Student: The target is a NUDIX hydrolase from Streptomycetaceae, possibly a single domain of it. The site spans strands, helices and the surrounding loops, and the binder is a nanobody, numbered sequentially along its chain.

Target sequence: MSENEHEAKMARPRMAAGALFFDEADRVLLVEPSYKEYRDIPGGYVEEGESPREACVREVQEELGIAPHIGRLLVVDWAPNPGEGDKVLYLFDGGRLSADERRQIALQADELRGYDFYDADQVPDLTIPRLVRRITAGIQARTNGLTAYLEHGATPGTEA

Starting nanobody: EVQLLESGGGLVQPGGSLRLSCAASGFISRKARSSWVRQAPGKGPEWVSGIFLRSGDTYYADSVKGRFTISRDNSKNTLYLQMNSLRAEDTAVYYCAKIGGWDVDPDGGYYRGQGTLVTVSS

Tutor: Keep in mind that all the structures and binding outcomes here are computed, and none is measured. Each variant is built on the running best, initially the starting nanobody, and compared with it.

Student: How does F52Q/G100F/P106Y fare? In the binder, F52 in CDR2 rests against target R14 and Y45. In CDR3, G100 grazes target Y35 and K36, while P106 meets target N81, R130 and H152.

Tutor: Predicted affinity is about the same, so the start stays. F100 lies against target Y35 and Y106 against target P82, but Q52 has no lasting contact. Gains and losses may cancel.

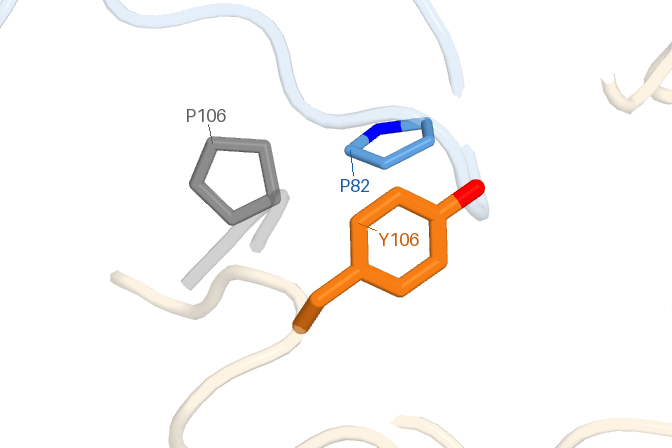
P106Y near target P82, with the old binder laid onto the new pose, the old side chain gray, the new one orange and target residues blue. In every panel, a dashed line is a polar contact in that particular model; some don't hold up in repeat predictions, and the text doesn't count them.

Student: What about D105G/G108D in CDR3? D105 leans on target I128, and G108 has no consistent partner.

Tutor: The calculation disfavors the pair, and it is dropped. The binder cannot be placed reliably, so there are no contacts to explain why.

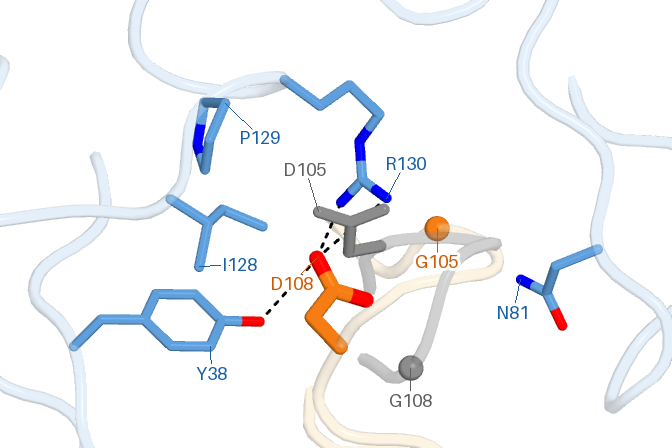
D105G/G108D with target Y38, N81, I128, P129 and R130.

Student: And G100Y alone, replacing the glycine that grazes target Y35 and K36?

Tutor: Little change in affinity is expected, and the start remains. Y100 settles against target Y35 as F100 does, which suggests that an aromatic contact there adds little by itself.

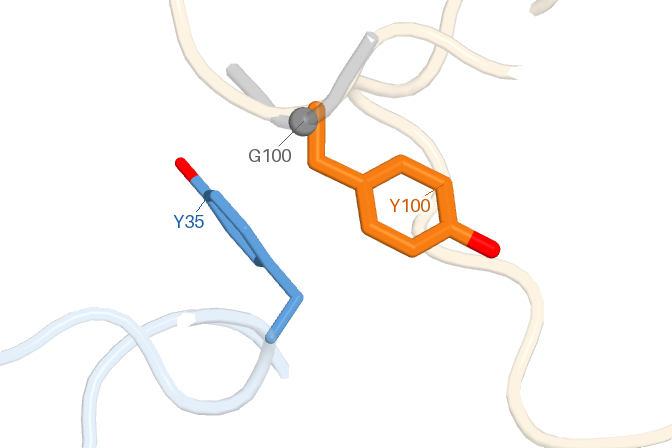
G100Y beside target Y35.

Student: G100V/V104S/D105G changes that glycine again, along with V104, whose backbone hydrogen-bonds to target R130, and D105, which touches target I128.

Tutor: This variant is expected to enhance affinity greatly and becomes the running best. V100 contacts target Y35, the S104 backbone bonds to target N81, and G105 only brushes target N81 and R130. Binder D107 gains a salt bridge to target R130, and binder W102 reaches target P42. Glycine's flexibility may let CDR3 settle differently, though no single mutation can take the credit.

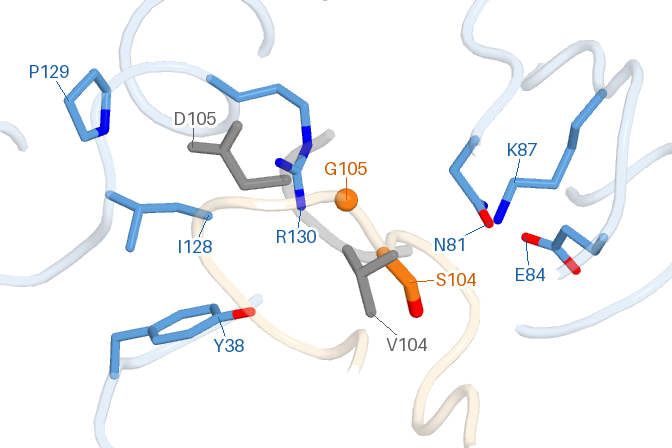
V104S and D105G amid target residues including N81, I128 and R130.

Student: What does R33Y/S104Y/G109V do? R33 in CDR1 touches target Y45 and forms a salt bridge with target E84, close to the positive target R14. S104 bonds to target N81, and G109 skims target Y38.

Tutor: It is strongly disfavored by the calculation and discarded. No dependable pose emerges. Larger side chains might crowd the interface, but that is a guess.

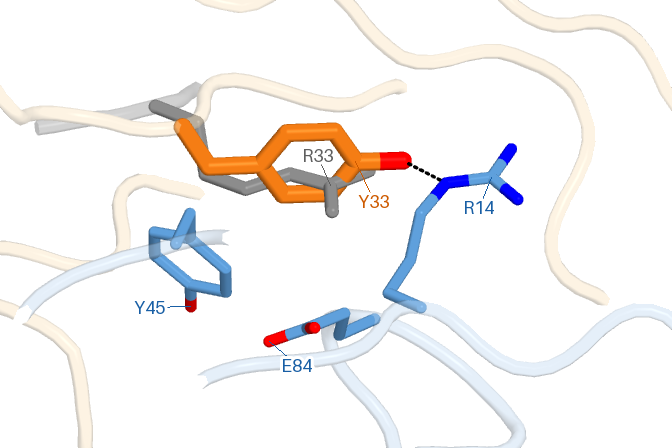
R33Y with target R14, Y45 and E84.

Student: Suppose the only mutation is R33V, at that same spot by target R14, Y45 and E84?

Tutor: The calculation has no real preference, so R33 stays. V33 still touches target Y45. Relief of the repulsion from target R14 may offset the lost salt bridge.

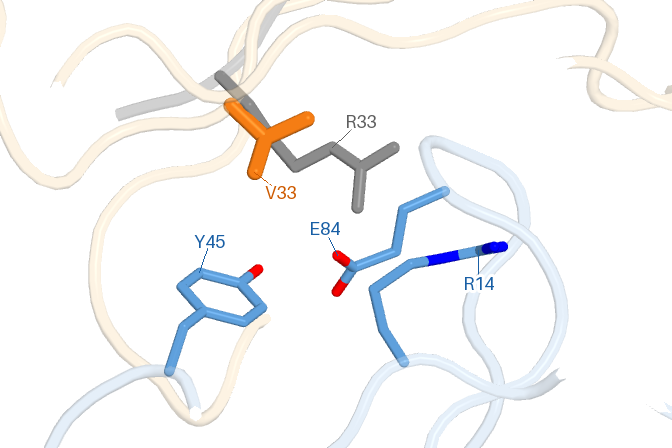
R33V with target R14, Y45 and E84.

Student: Then R30L/R54F? R30 in CDR1 hardly reaches target E111. R54 in CDR2 forms salt bridges with target E59 and E62, near target R58.

Tutor: This pair is expected to reduce affinity sharply and is not kept. The binder's placement becomes uncertain. Losing a positive charge beside an acidic helix is a plausible cause, though the two mutations cannot be separated.

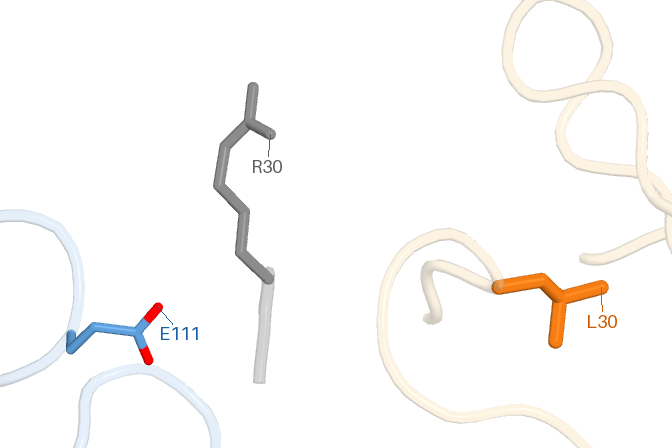
R30L near target E111, with the variant laid onto the earlier design's pose.

Student: How about W102G/S104E? W102 nestles among target A16, A17, G18, I41 through G44, and L89, with hydrogen bonds to target I41 and K87. S104 has its backbone bond to target N81.

Tutor: The calculation heavily disfavors it, leaving the running best unchanged. There is no trustworthy pose, but glycine would presumably leave the tryptophan's pocket empty. The added negative charge could also contribute.

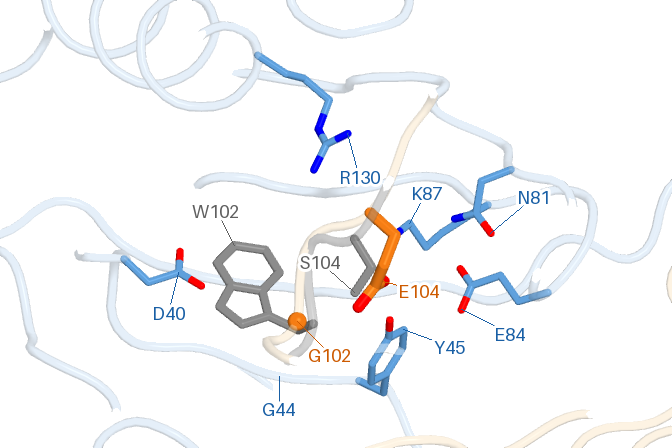
W102G/S104E with target residues including G44, Y45, N81 and K87.

Student: What happens with R33I/S34E? R33 still sits against target Y45 and E84, near target R14, while binder S34 makes no regular contact.

Tutor: The pair is favored by the calculation and carried forward. I33 lies against target Y45 and E84, E34 finds no steady partner, and binder D103 gains a salt bridge to target K36. Isoleucine may remove the repulsion while filling the space better than valine, but an indirect effect of E34 is also possible.

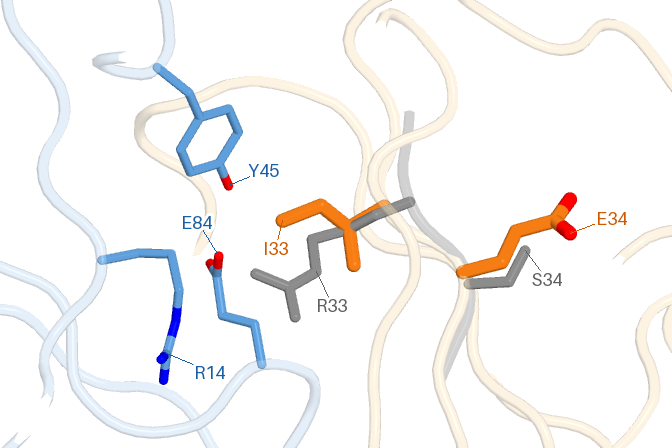
R33I/S34E with target R14, Y45 and E84.

Student: Consider Y59N/D103E/Y110L. Y59 rests on target R14, and Y110 on target P82 and G83. D103 pairs with target K36, contacts target R130 and L131, and lies near target D40.

Tutor: These mutations are expected to reduce affinity and are set aside. N59 hydrogen-bonds to target R14 and E103 forms salt bridges with target R130 and R134, but L110 scarcely meets target G83. Binder W102 also loses its contacts with target G43 and Y45. The new polar interactions apparently fail to repay the lost aromatic packing.

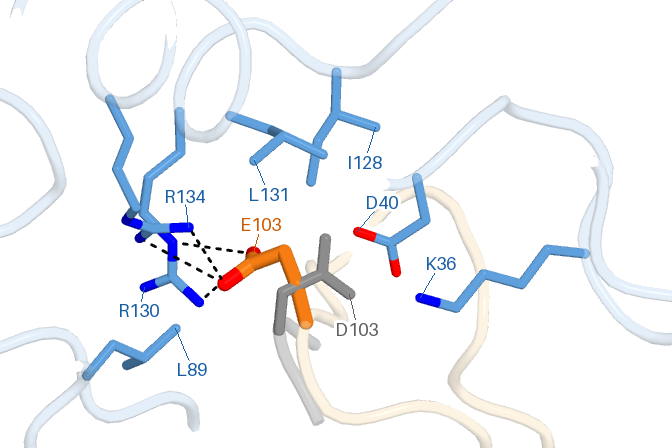
D103E with target residues including K36, D40, R130 and R134.

Student: And K31H in CDR1? The lysine forms salt bridges with target E59 and E63 and touches target E111.

Tutor: Histidine is disfavored by the calculation, so K31 stays. H31 keeps only the contact with target E111. Being shorter and mostly uncharged, it is probably a poor partner for those glutamates.

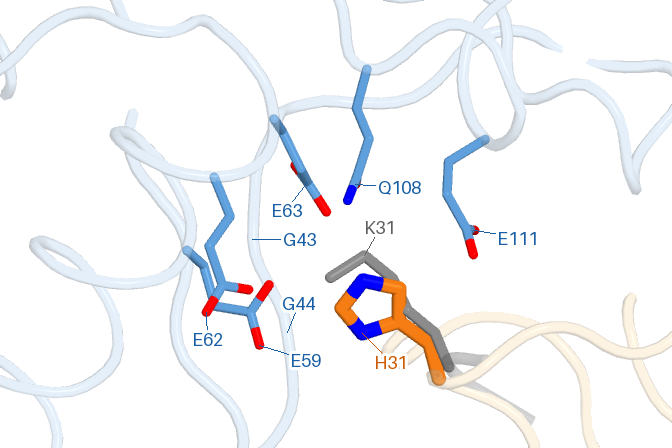
K31H with target residues including E59, E62, E63 and E111.

Student: G101R/G105D replaces two CDR3 glycines. G101 lightly touches target Y35, K36, Y45 and K87, and G105 brushes target N81 and R130.

Tutor: A reduction in affinity is expected, and both glycines remain. R101 makes salt bridges with target D40 and E63 but approaches the positive target K36, while D105 returns to target I128. Binder D103 loses its salt bridge to target K36. Repulsion or reduced loop flexibility could outweigh the new pairings.

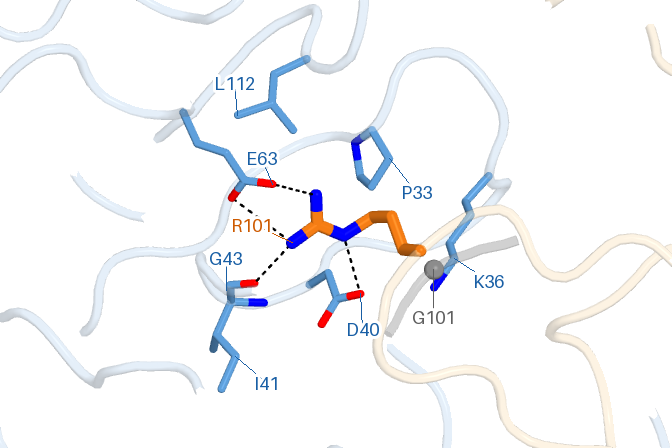
G101R with target residues including P33, K36, D40 and E63.

Student: What of S29D/I33H? S29 touches target Y35 and hydrogen-bonds to target E111, and I33 lies against target Y45 and E84.

Tutor: The calculation disfavors this variant, so it is dropped. D29 still touches target Y35 but puts a negative charge beside target E111 in place of the hydrogen bond. H33 retains only target Y45. Either change might be responsible.

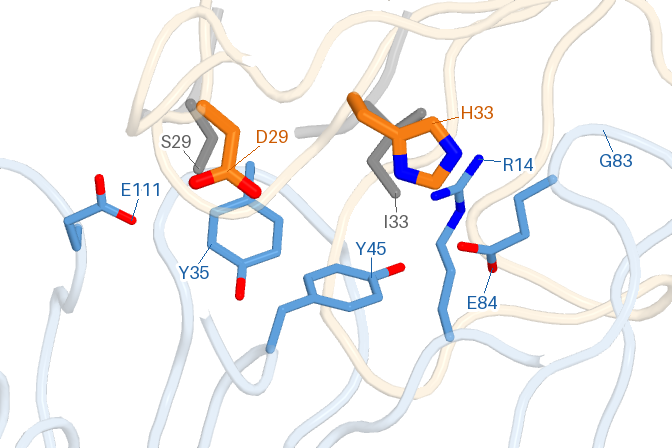
S29D/I33H with target residues including Y35, Y45, E84 and E111.

Student: How does I33P/S35N/G105P compare? Besides I33 on target Y45 and E84, it changes S35, which bonds to the backbone of target G83, and G105, beside target N81 and R130.

Tutor: It is expected to reduce affinity by a large margin and is not adopted. P33 touches target R14 and Y45, N35 bonds to target R14 and G83, and P105 meets target N81 and I128. However, binder Y59 loses target R14, and binder D103 loses its salt bridge to target K36. The prolines may strain their loops, but the contacts alone do not explain so large a drop.

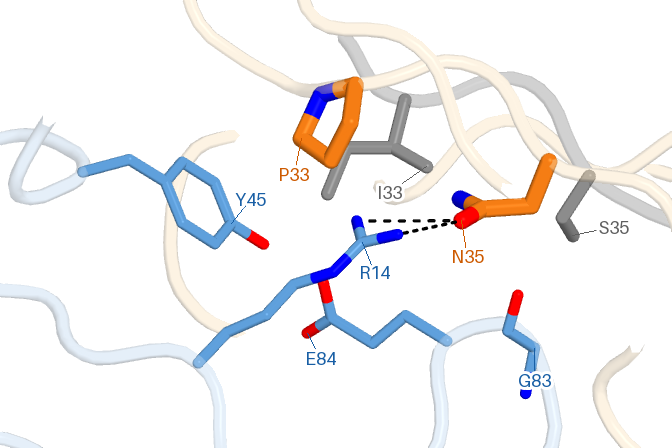
I33P and S35N with target R14, Y45, G83 and E84.

Student: And F52L, where the phenylalanine now lies against target Y45 and E47?

Tutor: The calculation disfavors leucine, and F52 is retained. L52 touches the same residues, but nearby binder R54 loses its salt bridge to target E59. The ring may fit this surface better and help position CDR2.

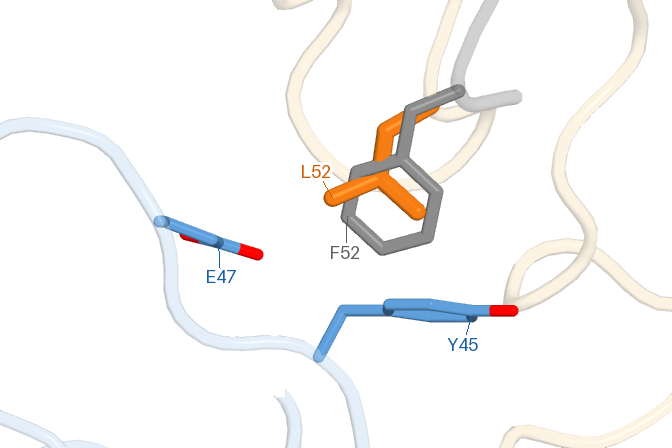
F52L beside target Y45 and E47.

Student: What about G108D by itself? That glycine now just skims target Y38 and R130.

Tutor: This mutation is expected to enhance affinity, and it joins the running best. D108 hydrogen-bonds to target Y38, fits against target Y38 and I128, and forms a salt bridge with target R130. Those interactions probably explain the gain. The same mutation is disfavored alongside D105G in the starting nanobody, so its value seems to depend on the surrounding sequence.

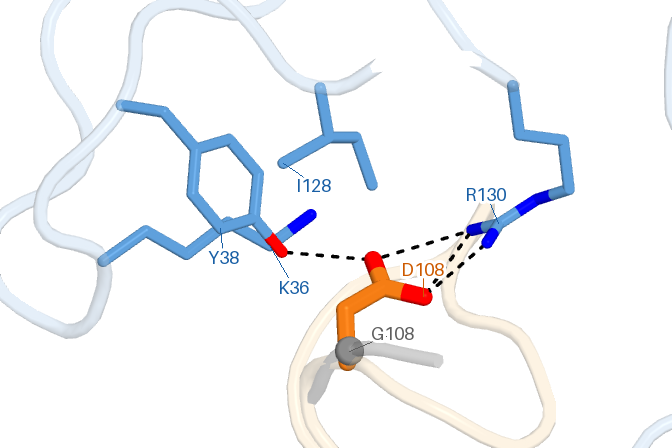
G108D with target K36, Y38, I128 and R130.

Student: How does Y110P turn out? The tyrosine rests against target G83.

Tutor: It is disfavored by the calculation, so Y110 stays. P110 makes only glancing contact with target N81 and G83, and binder G105 loses a backbone bond to target N81. Proline likely covers less surface and may reshape the loop.

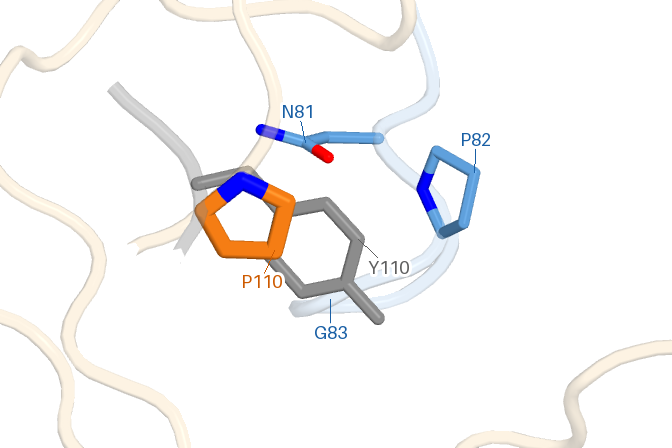
Y110P with target N81, P82 and G83.

Student: And R54G/I99T/P106D? R54 forms salt bridges with target E47, E59 and E62, I99 touches target G83 and E84, and P106 sits on target P82.

Tutor: The combination is expected to reduce affinity and is not carried forward. G54 has no stable contact, T99 keeps only target E84, and D106 hydrogen-bonds to target H152. Losing the arginine's salt bridges is a likely cost, consistent with R30L/R54F, though neither variant isolates it.

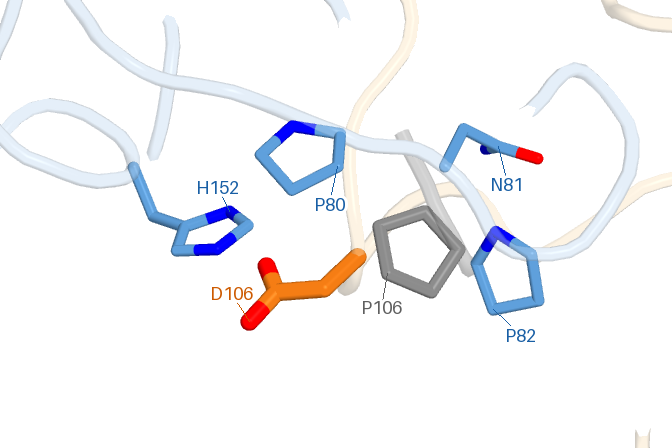
P106D with target P80, N81, P82 and H152.

Student: Which design comes out best overall?

Tutor: The one carrying R33I/S34E/G100V/V104S/D105G/G108D. The calculation strongly favors it over the start and predicts its interface with confidence.

Its sequence: EVQLLESGGGLVQPGGSLRLSCAASGFISRKAIESWVRQAPGKGPEWVSGIFLRSGDTYYADSVKGRFTISRDNSKNTLYLQMNSLRAEDTAVYYCAKIVGWDSGPDDGYYRGQGTLVTVSS

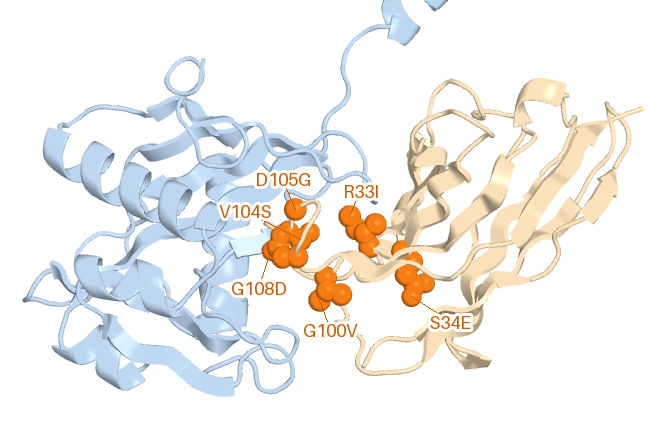
The whole final complex, with the target pale blue, the binder pale orange and side chains that differ from the start as orange spheres.

Student: So what does this target want from a binder?

Tutor: The predictions favor a large aromatic residue, binder W102, in the pocket lined by the target's strands, with matched charges around it. Positive K31 and R54 in the binder face the acidic patch of target E47, E59, E62 and E63. Negative D103, D107 and D108 in the binder meet target K36 or R130.

They also favor hydrophobic packing, with binder I33 and F52 on target Y45, binder V100 on target Y35, and binder Y110 on target G83. Small residues at binder positions 104 and 105 suit the loop beside target N81. Several of these preferences rest on grouped mutations, and the cleanest evidence is for binder K31, F52, D108 and Y110.

The predictions argue against emptying the tryptophan's pocket, removing the positive charges that face the glutamates, placing an acid beside target E111, or introducing prolines at the loop positions tried. Extra salt bridges are not reliably favored when they come at the expense of existing contacts.